# A nanobody against a GRAM domain-containing protein

An isoleucine projects from a strand of this GRAM domain-containing protein, beside a helix bearing aspartates and lysines. That surface is the site addressed by the nanobody followed here. Every structure and every change in binding below is computed, not measured.

Target: MIEQGKDENIIIQEDCGEDKFGSGYLTLTNQRIIFQKGEARMLTLSKKITEIYLEVSLNKIKTVKTEGLLAKKVVIEVSEESGSKLYKFGVFSPGKWKDVIKDAVKTSSSK

Starting nanobody: DVQLVESGGGLVQPGGSLRLSCAASESIFSDYAMAWYRQGPGEQRELVAVIASSGYTNYADSVKGRFTISRDNAKNMVYLLMSNLRPEDTAVYYCNRLGNGPWGQGTQVTVSS

The two are predicted to dock like this:
């Protein structure tokens, strides 16, 4: 569970795997995308500690696509100081994730 | 700018149904994800349902199976069909582009016996 900012709303969440980080909890909001370490969240409701593998503001997402045979992963390209980096998530419905991320990015960049 | 006007709220008994409407001022509505939010007394505004530009939908767990979001791009309308309403659904309902831009007045839904 993440701490939400002002006017931040969760759009979609899923337990999934990422190629480099392994298992975790992927969250898209109207402001950012976050991938959290899964093992820390499960033991105590009042003491859940958010350990973040990845936190990316939507304005840093360059591209979103599906990848793999039968399009099994959603892939985001993130603009970082040293150049672009790819993150690949094995989600249940990659097309749904791709479409919702694209819409969130578009909306976040319009005034 | 897109302007959004919510309507269709009212007083309804538990188990009842309502259809909320969101009118948009411009046809570019079809190019964006749209969402319904709600805010109960003393609560933060929460996402209820989202419909992506592609037509994919997603719902808060609390409303899955009871609420249906839809859109009519020809009429610049987004709808929320609410069924099997419960007292905890009582709130002001708003439509918005994923929480970005100005919020409208909303439409009050009150579920009470």
């Amino acid at each position: 569970m993440i701490e939400q900012g002002k006017d931040e709303n969760i759009i979609i969440q899923e337990d999934c795997g990422e190629d480099k980080f392994g298992s975790g909890y992927l969250t898209l909001t109207n402001q950012r995308i976050i991938f959290q370490k899964g093992e820390a969240r499960m033991l105590t409701l009042s003491k859940k500690i958010t350990e973040i593998y990845l936190e990316v503001s939507l304005n840093k997402i360059k591209t979103v696509k599906t990848e793999g045979l039968l399009a099994k992963k959603v892939v985001i390209e993130v603009s970082e100081e040293s150049g672009s980096k790819l993150y690949k998530f094995g989600v249940f419905s990659p097309g749904k994730w791709k479409d919702v991320i694209k819409d969130a990015v578009k909306t976040s960049s319009s005034k | 700018d897109v302007q959004l006007v919510e309507s269709g709220g009212g007083l309804v008994q538990p188990g009842g149904s309502l259809r909320l409407s969101c009118a948009a001022s411009e046809s570019i509505f079809s190019d964006y994800a749209m969402a319904w939010y709600r805010q109960g007394p003393g609560e933060q505004r929460e996402l209820v349902a989202v419909i992506a530009s592609s037509g994919y939908t997603n719902y808060a767990d609390s409303v899955k199976g009871r609420f249906t979001i839809s859109r009519d791009n020809a009429k610049n309308m987004v709808y929320l069909l609410m069924s099997n309403l419960r007292p905890e659904d009582t709130a002001v309902y708003y439509c918005n582009r994923l929480g970005n831009g100005p919020w409208g007045q909303g439409t009050q839904v009150t579920v009470s016996s």

Numbering is sequential along each chain rather than by an antibody scheme. Each mutant is built from and compared with the reference, the best design so far.

## Between the strand and the helix

The first mutant is A33I/Y56F, or, in the notation used from here, A33→I/Y56→F. In the binder's CDR1, A33 rests against target D103, while Y56 in CDR2 lies over target G95, K96 and D99. The mutant is predicted to gain affinity and becomes the reference.

The pose shifts. I33 reaches target I11, D103 and A104 and makes a backbone hydrogen bond to T107, while F56 meets target I12, K96 and V100. Binder Y37 gains a hydrogen bond to target N9, and binder S54 loses one to target D99. Better hydrophobic burial probably helps, though neither mutation can be credited alone.

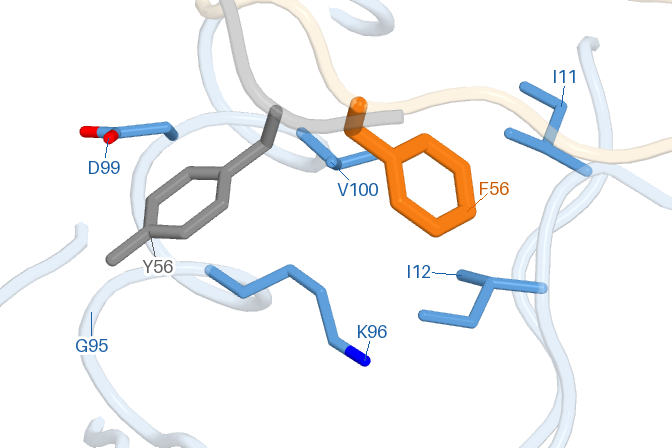
Y56→F near target I12, K96, D99 and V100, with the old side chain gray, the new one orange and target residues blue. Each close-up shows one of several predicted models, with close polar atoms joined by dashes; a bond that most other predictions lack is treated as absent in the text.

Next comes Y32→H/L98→I. Binder Y32 touches target K106, T107 and S110. In CDR3, L98 touches target I11 and N30, with a backbone hydrogen bond to the latter. Predicted affinity moves upward, and both mutations are kept. The old contacts persist and H32 adds a hydrogen bond to target S110. That bond or the different shape of I98 could account for the gain.

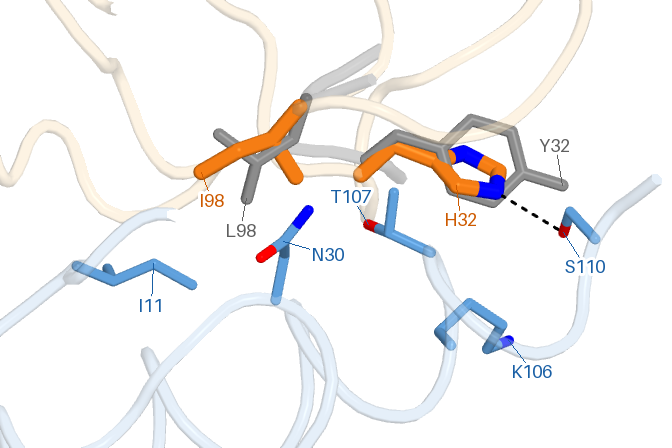
Y32→H/L98→I with target I11, N30, K106, T107 and S110.

G99→L/N100→H alters CDR3, where G99 grazes target D7 and N30, and N100 leans on target T107. The model says the interface weakens greatly, so the reference stands. No reliable pose emerges. The loop may need glycine's small size or flexibility, but the histidine could also be responsible.

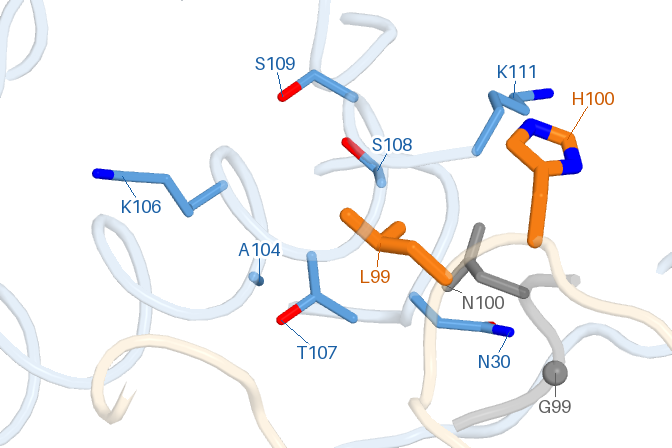
G99→L/N100→H laid onto the reference pose, near target N30, T107 and S108.

## CDR2 and the helix aspartates

In S53→K/F56→Y, the serine being replaced hydrogen-bonds to target D103 through both backbone and side chain, and the phenylalanine touches target I12, K96 and V100. Predicted binding parallels the reference, which is retained. K53 keeps only the backbone bond, while Y56 adds a bond to the backbone of target I11. Among other adjustments, binder D31 loses its salt bridge with target K106. Gains and losses may cancel.

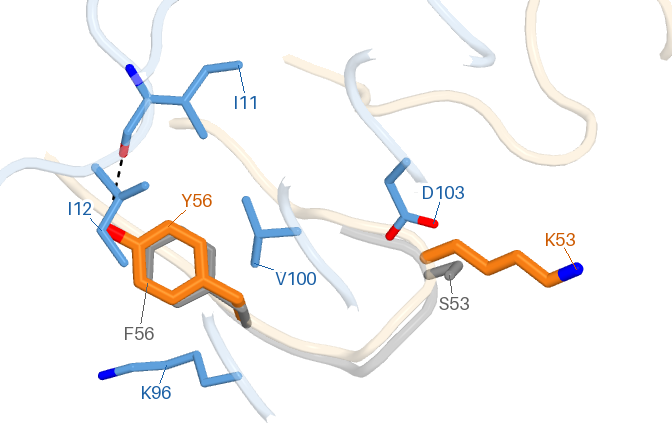
S53→K/F56→Y with target I11, I12, K96, V100 and D103.

S54→K changes the neighbouring serine, which sits against target D99. The mutation boosts predicted binding and joins the reference. K54 forms a salt bridge with that aspartate, and binder F56 now also reaches target I11. Pairing a long, positive side chain with the carboxylate is the likely benefit.

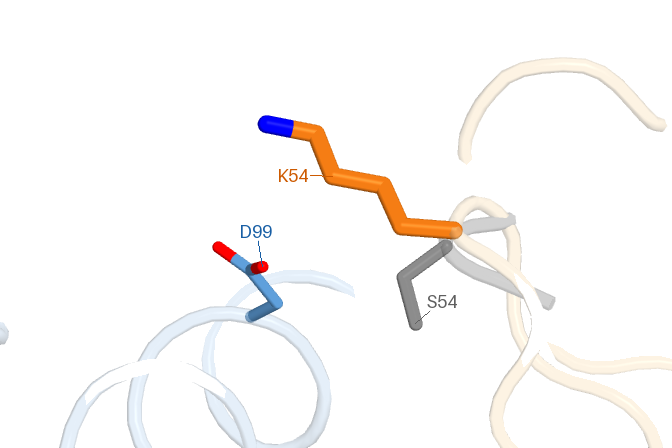
S54→K beside target D99.

## Contacts from CDR3 and CDR1

I98→K replaces the isoleucine lying against target I11 and N30. The binder is expected to show a large loss in affinity, and the mutation is dropped. The model cannot place this mutant with confidence. Burying a charge beside target I11 is plausibly costly.

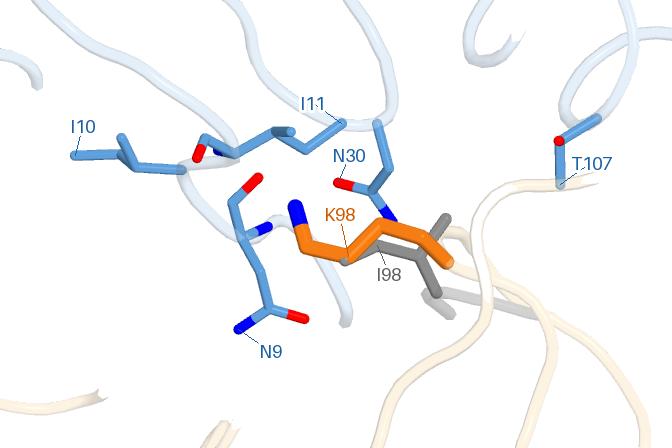
I98→K laid onto the reference pose, near target N9, I11 and N30.

D31→L/I98→L replaces the aspartate paired with target K106 and restores leucine beside target I11 and N30. Predicted affinity falls steeply, leaving the reference unchanged. There is no dependable pose to inspect. Because earlier designs accommodate L98, suspicion falls on D31→L, though this pair does not isolate it.

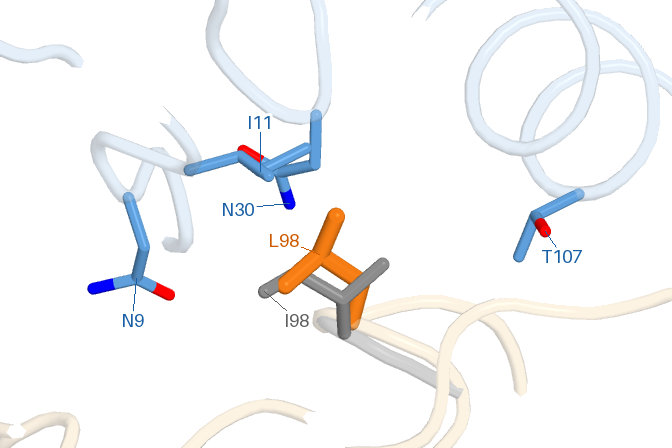
I98→L from the double mutant, laid onto the reference pose near target N9, I11, N30 and T107.

I33→N changes the side chain nestled among target I11, D103 and A104. The model predicts a much weaker interface, so I33 stays. The mutant's placement is uncertain. Asparagine is similar in size, but its amide probably gives up water without finding adequate partners in this partly nonpolar spot.

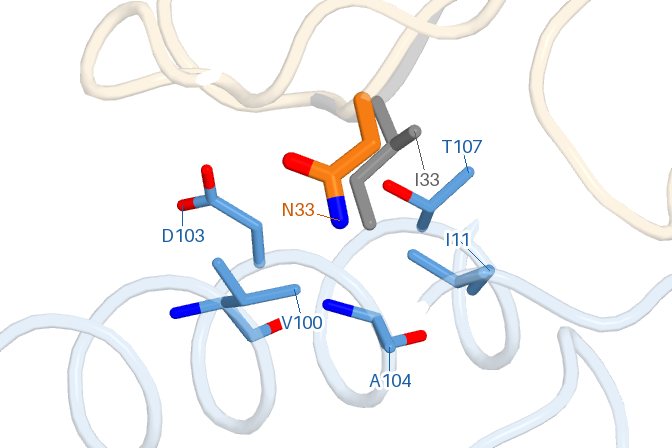
I33→N laid onto the reference pose, among target I11, V100, D103, A104 and T107.

D31→L now appears alone, again replacing the partner of target K106. Its predicted binding falls far short of the reference, and it is discarded. In a shifted pose, L31 only brushes target K106 and T107, and binder I98 loses its backbone bond to target N30. The salt bridge appears to help position the whole nanobody, and its removal could suffice to explain the earlier double mutant.

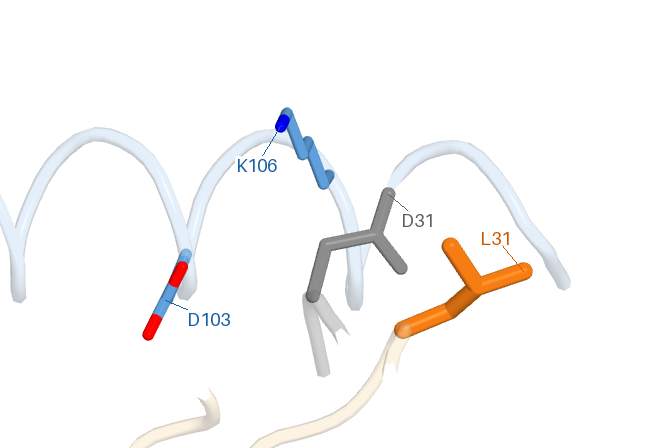
D31→L with target D103 and K106.

## Along the target strand

K54→T/N58→K replaces the lysine paired with target D99 and an asparagine that hydrogen-bonds to the backbone of target I11. Together they sharply reduce predicted binding, and neither is kept. The model settles on no trustworthy arrangement. Two polar contacts are at risk, and their contributions cannot be separated.

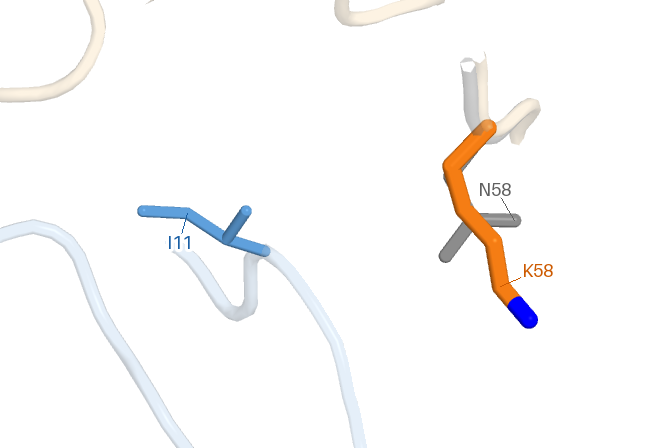
N58→K from the double mutant, laid onto the reference pose beside target I11.

F56→Y adds a hydroxyl to the ring touching target I11, I12, K96 and V100. Predicted affinity is on a par with the reference, so F56 remains. Y56 keeps those contacts and bonds to the backbone of target I11, while binder N58 loses its bond there. One hydrogen bond seems simply to replace another.

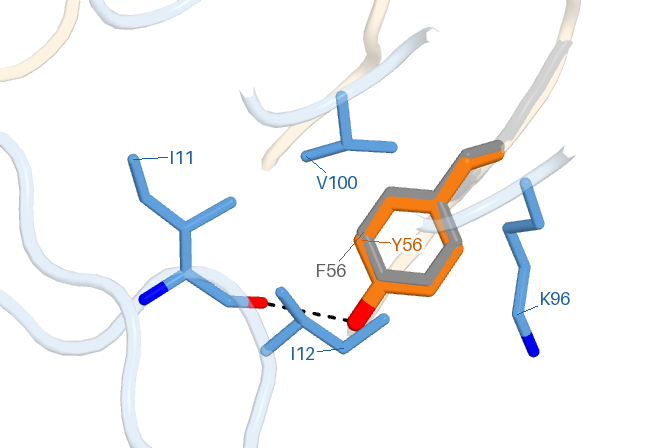
F56→Y with target I11, I12, K96 and V100.

I98→V shortens the side chain facing target I11 and N30. Computed affinity hardly moves, and I98 is retained. V98 touches target N9 and N30 instead, without the backbone bond. A smaller branched hydrophobe apparently serves about as well.

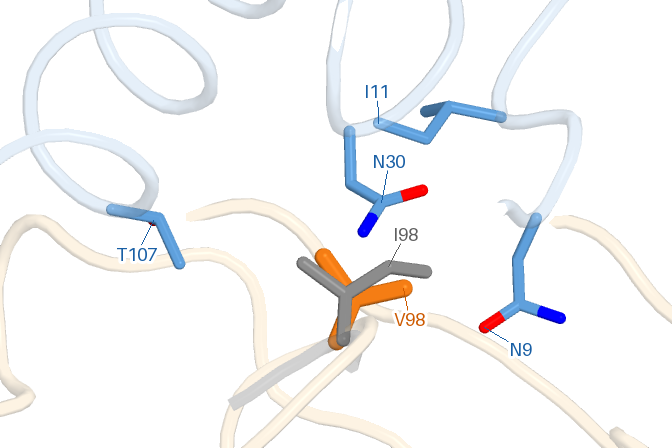
I98→V with target N9, I11, N30 and T107.

F56→G/G99→A exchanges the ring over target I11, I12, K96 and V100 for glycine, and adds a methyl where the binder skims target D7 and N30. The modelled interface weakens severely, and the reference holds. No convincing pose is found. Losing the ring's broad contact is a likely cause, although both mutants that replace binder G99 fare badly.

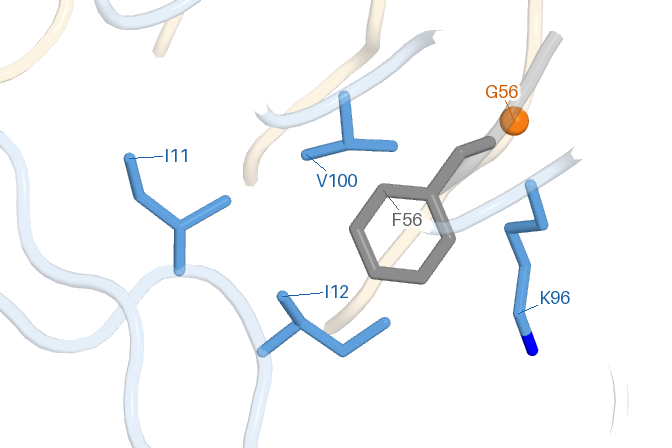
F56→G from the double mutant, laid onto the reference pose near target I11, I12, K96 and V100.

## Around the helix and its adjoining loop

S53→H/R97→Q changes the serine bonded to target D103 and a CDR3 arginine bonded to the backbone of target K111. The mutant is predicted to underperform the reference by a wide margin and is set aside. H53 touches target D103 and keeps the backbone bond, but lacks the side-chain one. Q97 scarcely reaches target T107 and S110. Either lost hydrogen bond could matter.

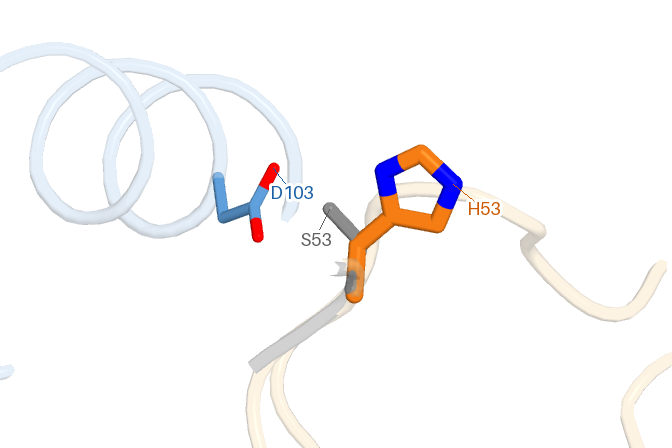
S53→H from the double mutant, beside target D103.

I33→L moves the branch point of the side chain among target I11, D103 and A104. Predicted binding is essentially unaltered, and I33 stays. L33 makes the same contacts, although binder F56 loses touch with target I11. Set beside the asparagine result, this suggests that hydrophobicity matters more here than exact shape.

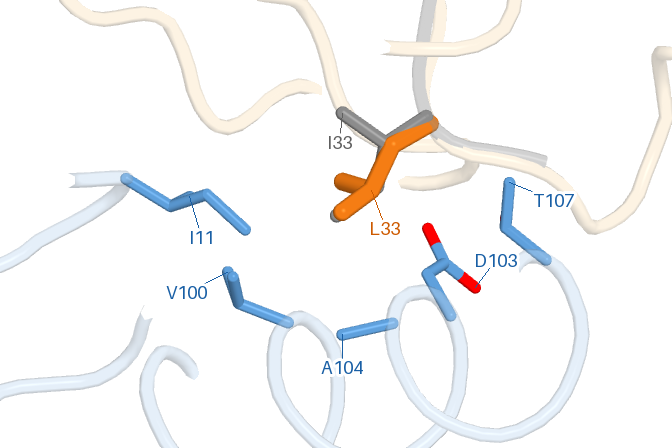
I33→L with target I11, V100, D103, A104 and T107.

D31→N/I98→T puts an amide opposite target K106, where aspartate forms a salt bridge, and a hydroxyl where isoleucine meets target I11 and N30. A large loss in affinity is predicted, and both mutations are rejected. N31 makes only glancing contacts, while T98 holds target N30 but loses I11. Since valine also gives up that contact with little effect, the missing charge at 31 or the added polarity at 98 is the likelier cause.

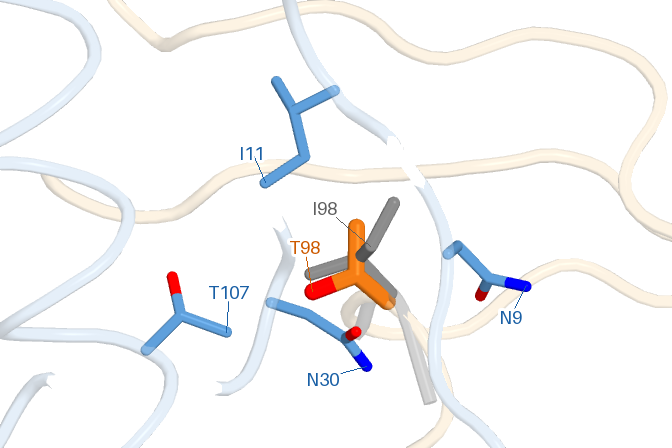
I98→T from the double mutant, with target N9, I11, N30 and T107.

## What this surface asks of a binder

The best design carries Y32→H/A33→I/S54→K/Y56→F/L98→I. It is predicted to bind far better than the starting nanobody, with a confidently modelled interface.

Final nanobody: DVQLVESGGGLVQPGGSLRLSCAASESIFSDHIMAWYRQGPGEQRELVAVIASKGFTNYADSVKGRFTISRDNAKNMVYLLMSNLRPEDTAVYYCNRIGNGPWGQGTQVTVSS

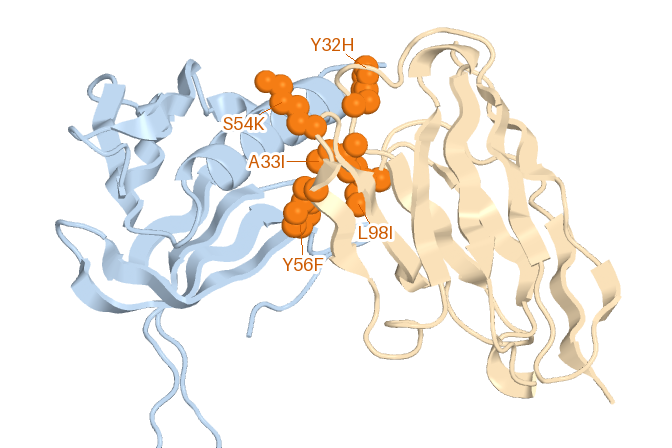
The final complex, with the target pale blue, the binder pale orange and side chains that differ from the start shown as orange spheres.

The predictions favor hydrophobic side chains gathered around target I11: isoleucine or leucine at binder position 33, phenylalanine or tyrosine at 56, and isoleucine or valine at 98. Along the helix they favor complementary charges, with binder D31 facing target K106 and binder K54 facing target D99. Hydrogen bonds from binder H32, Y37, S53, N58 and R97 complete the modelled interface, though none of these positions is tested alone.

The predictions argue against asparagine at binder position 33, lysine at 98 and loss of the acid at 31. With less certainty, because the evidence comes from paired mutations, they also discourage removing the ring at 56, enlarging binder G99, or replacing binder N58 or R97.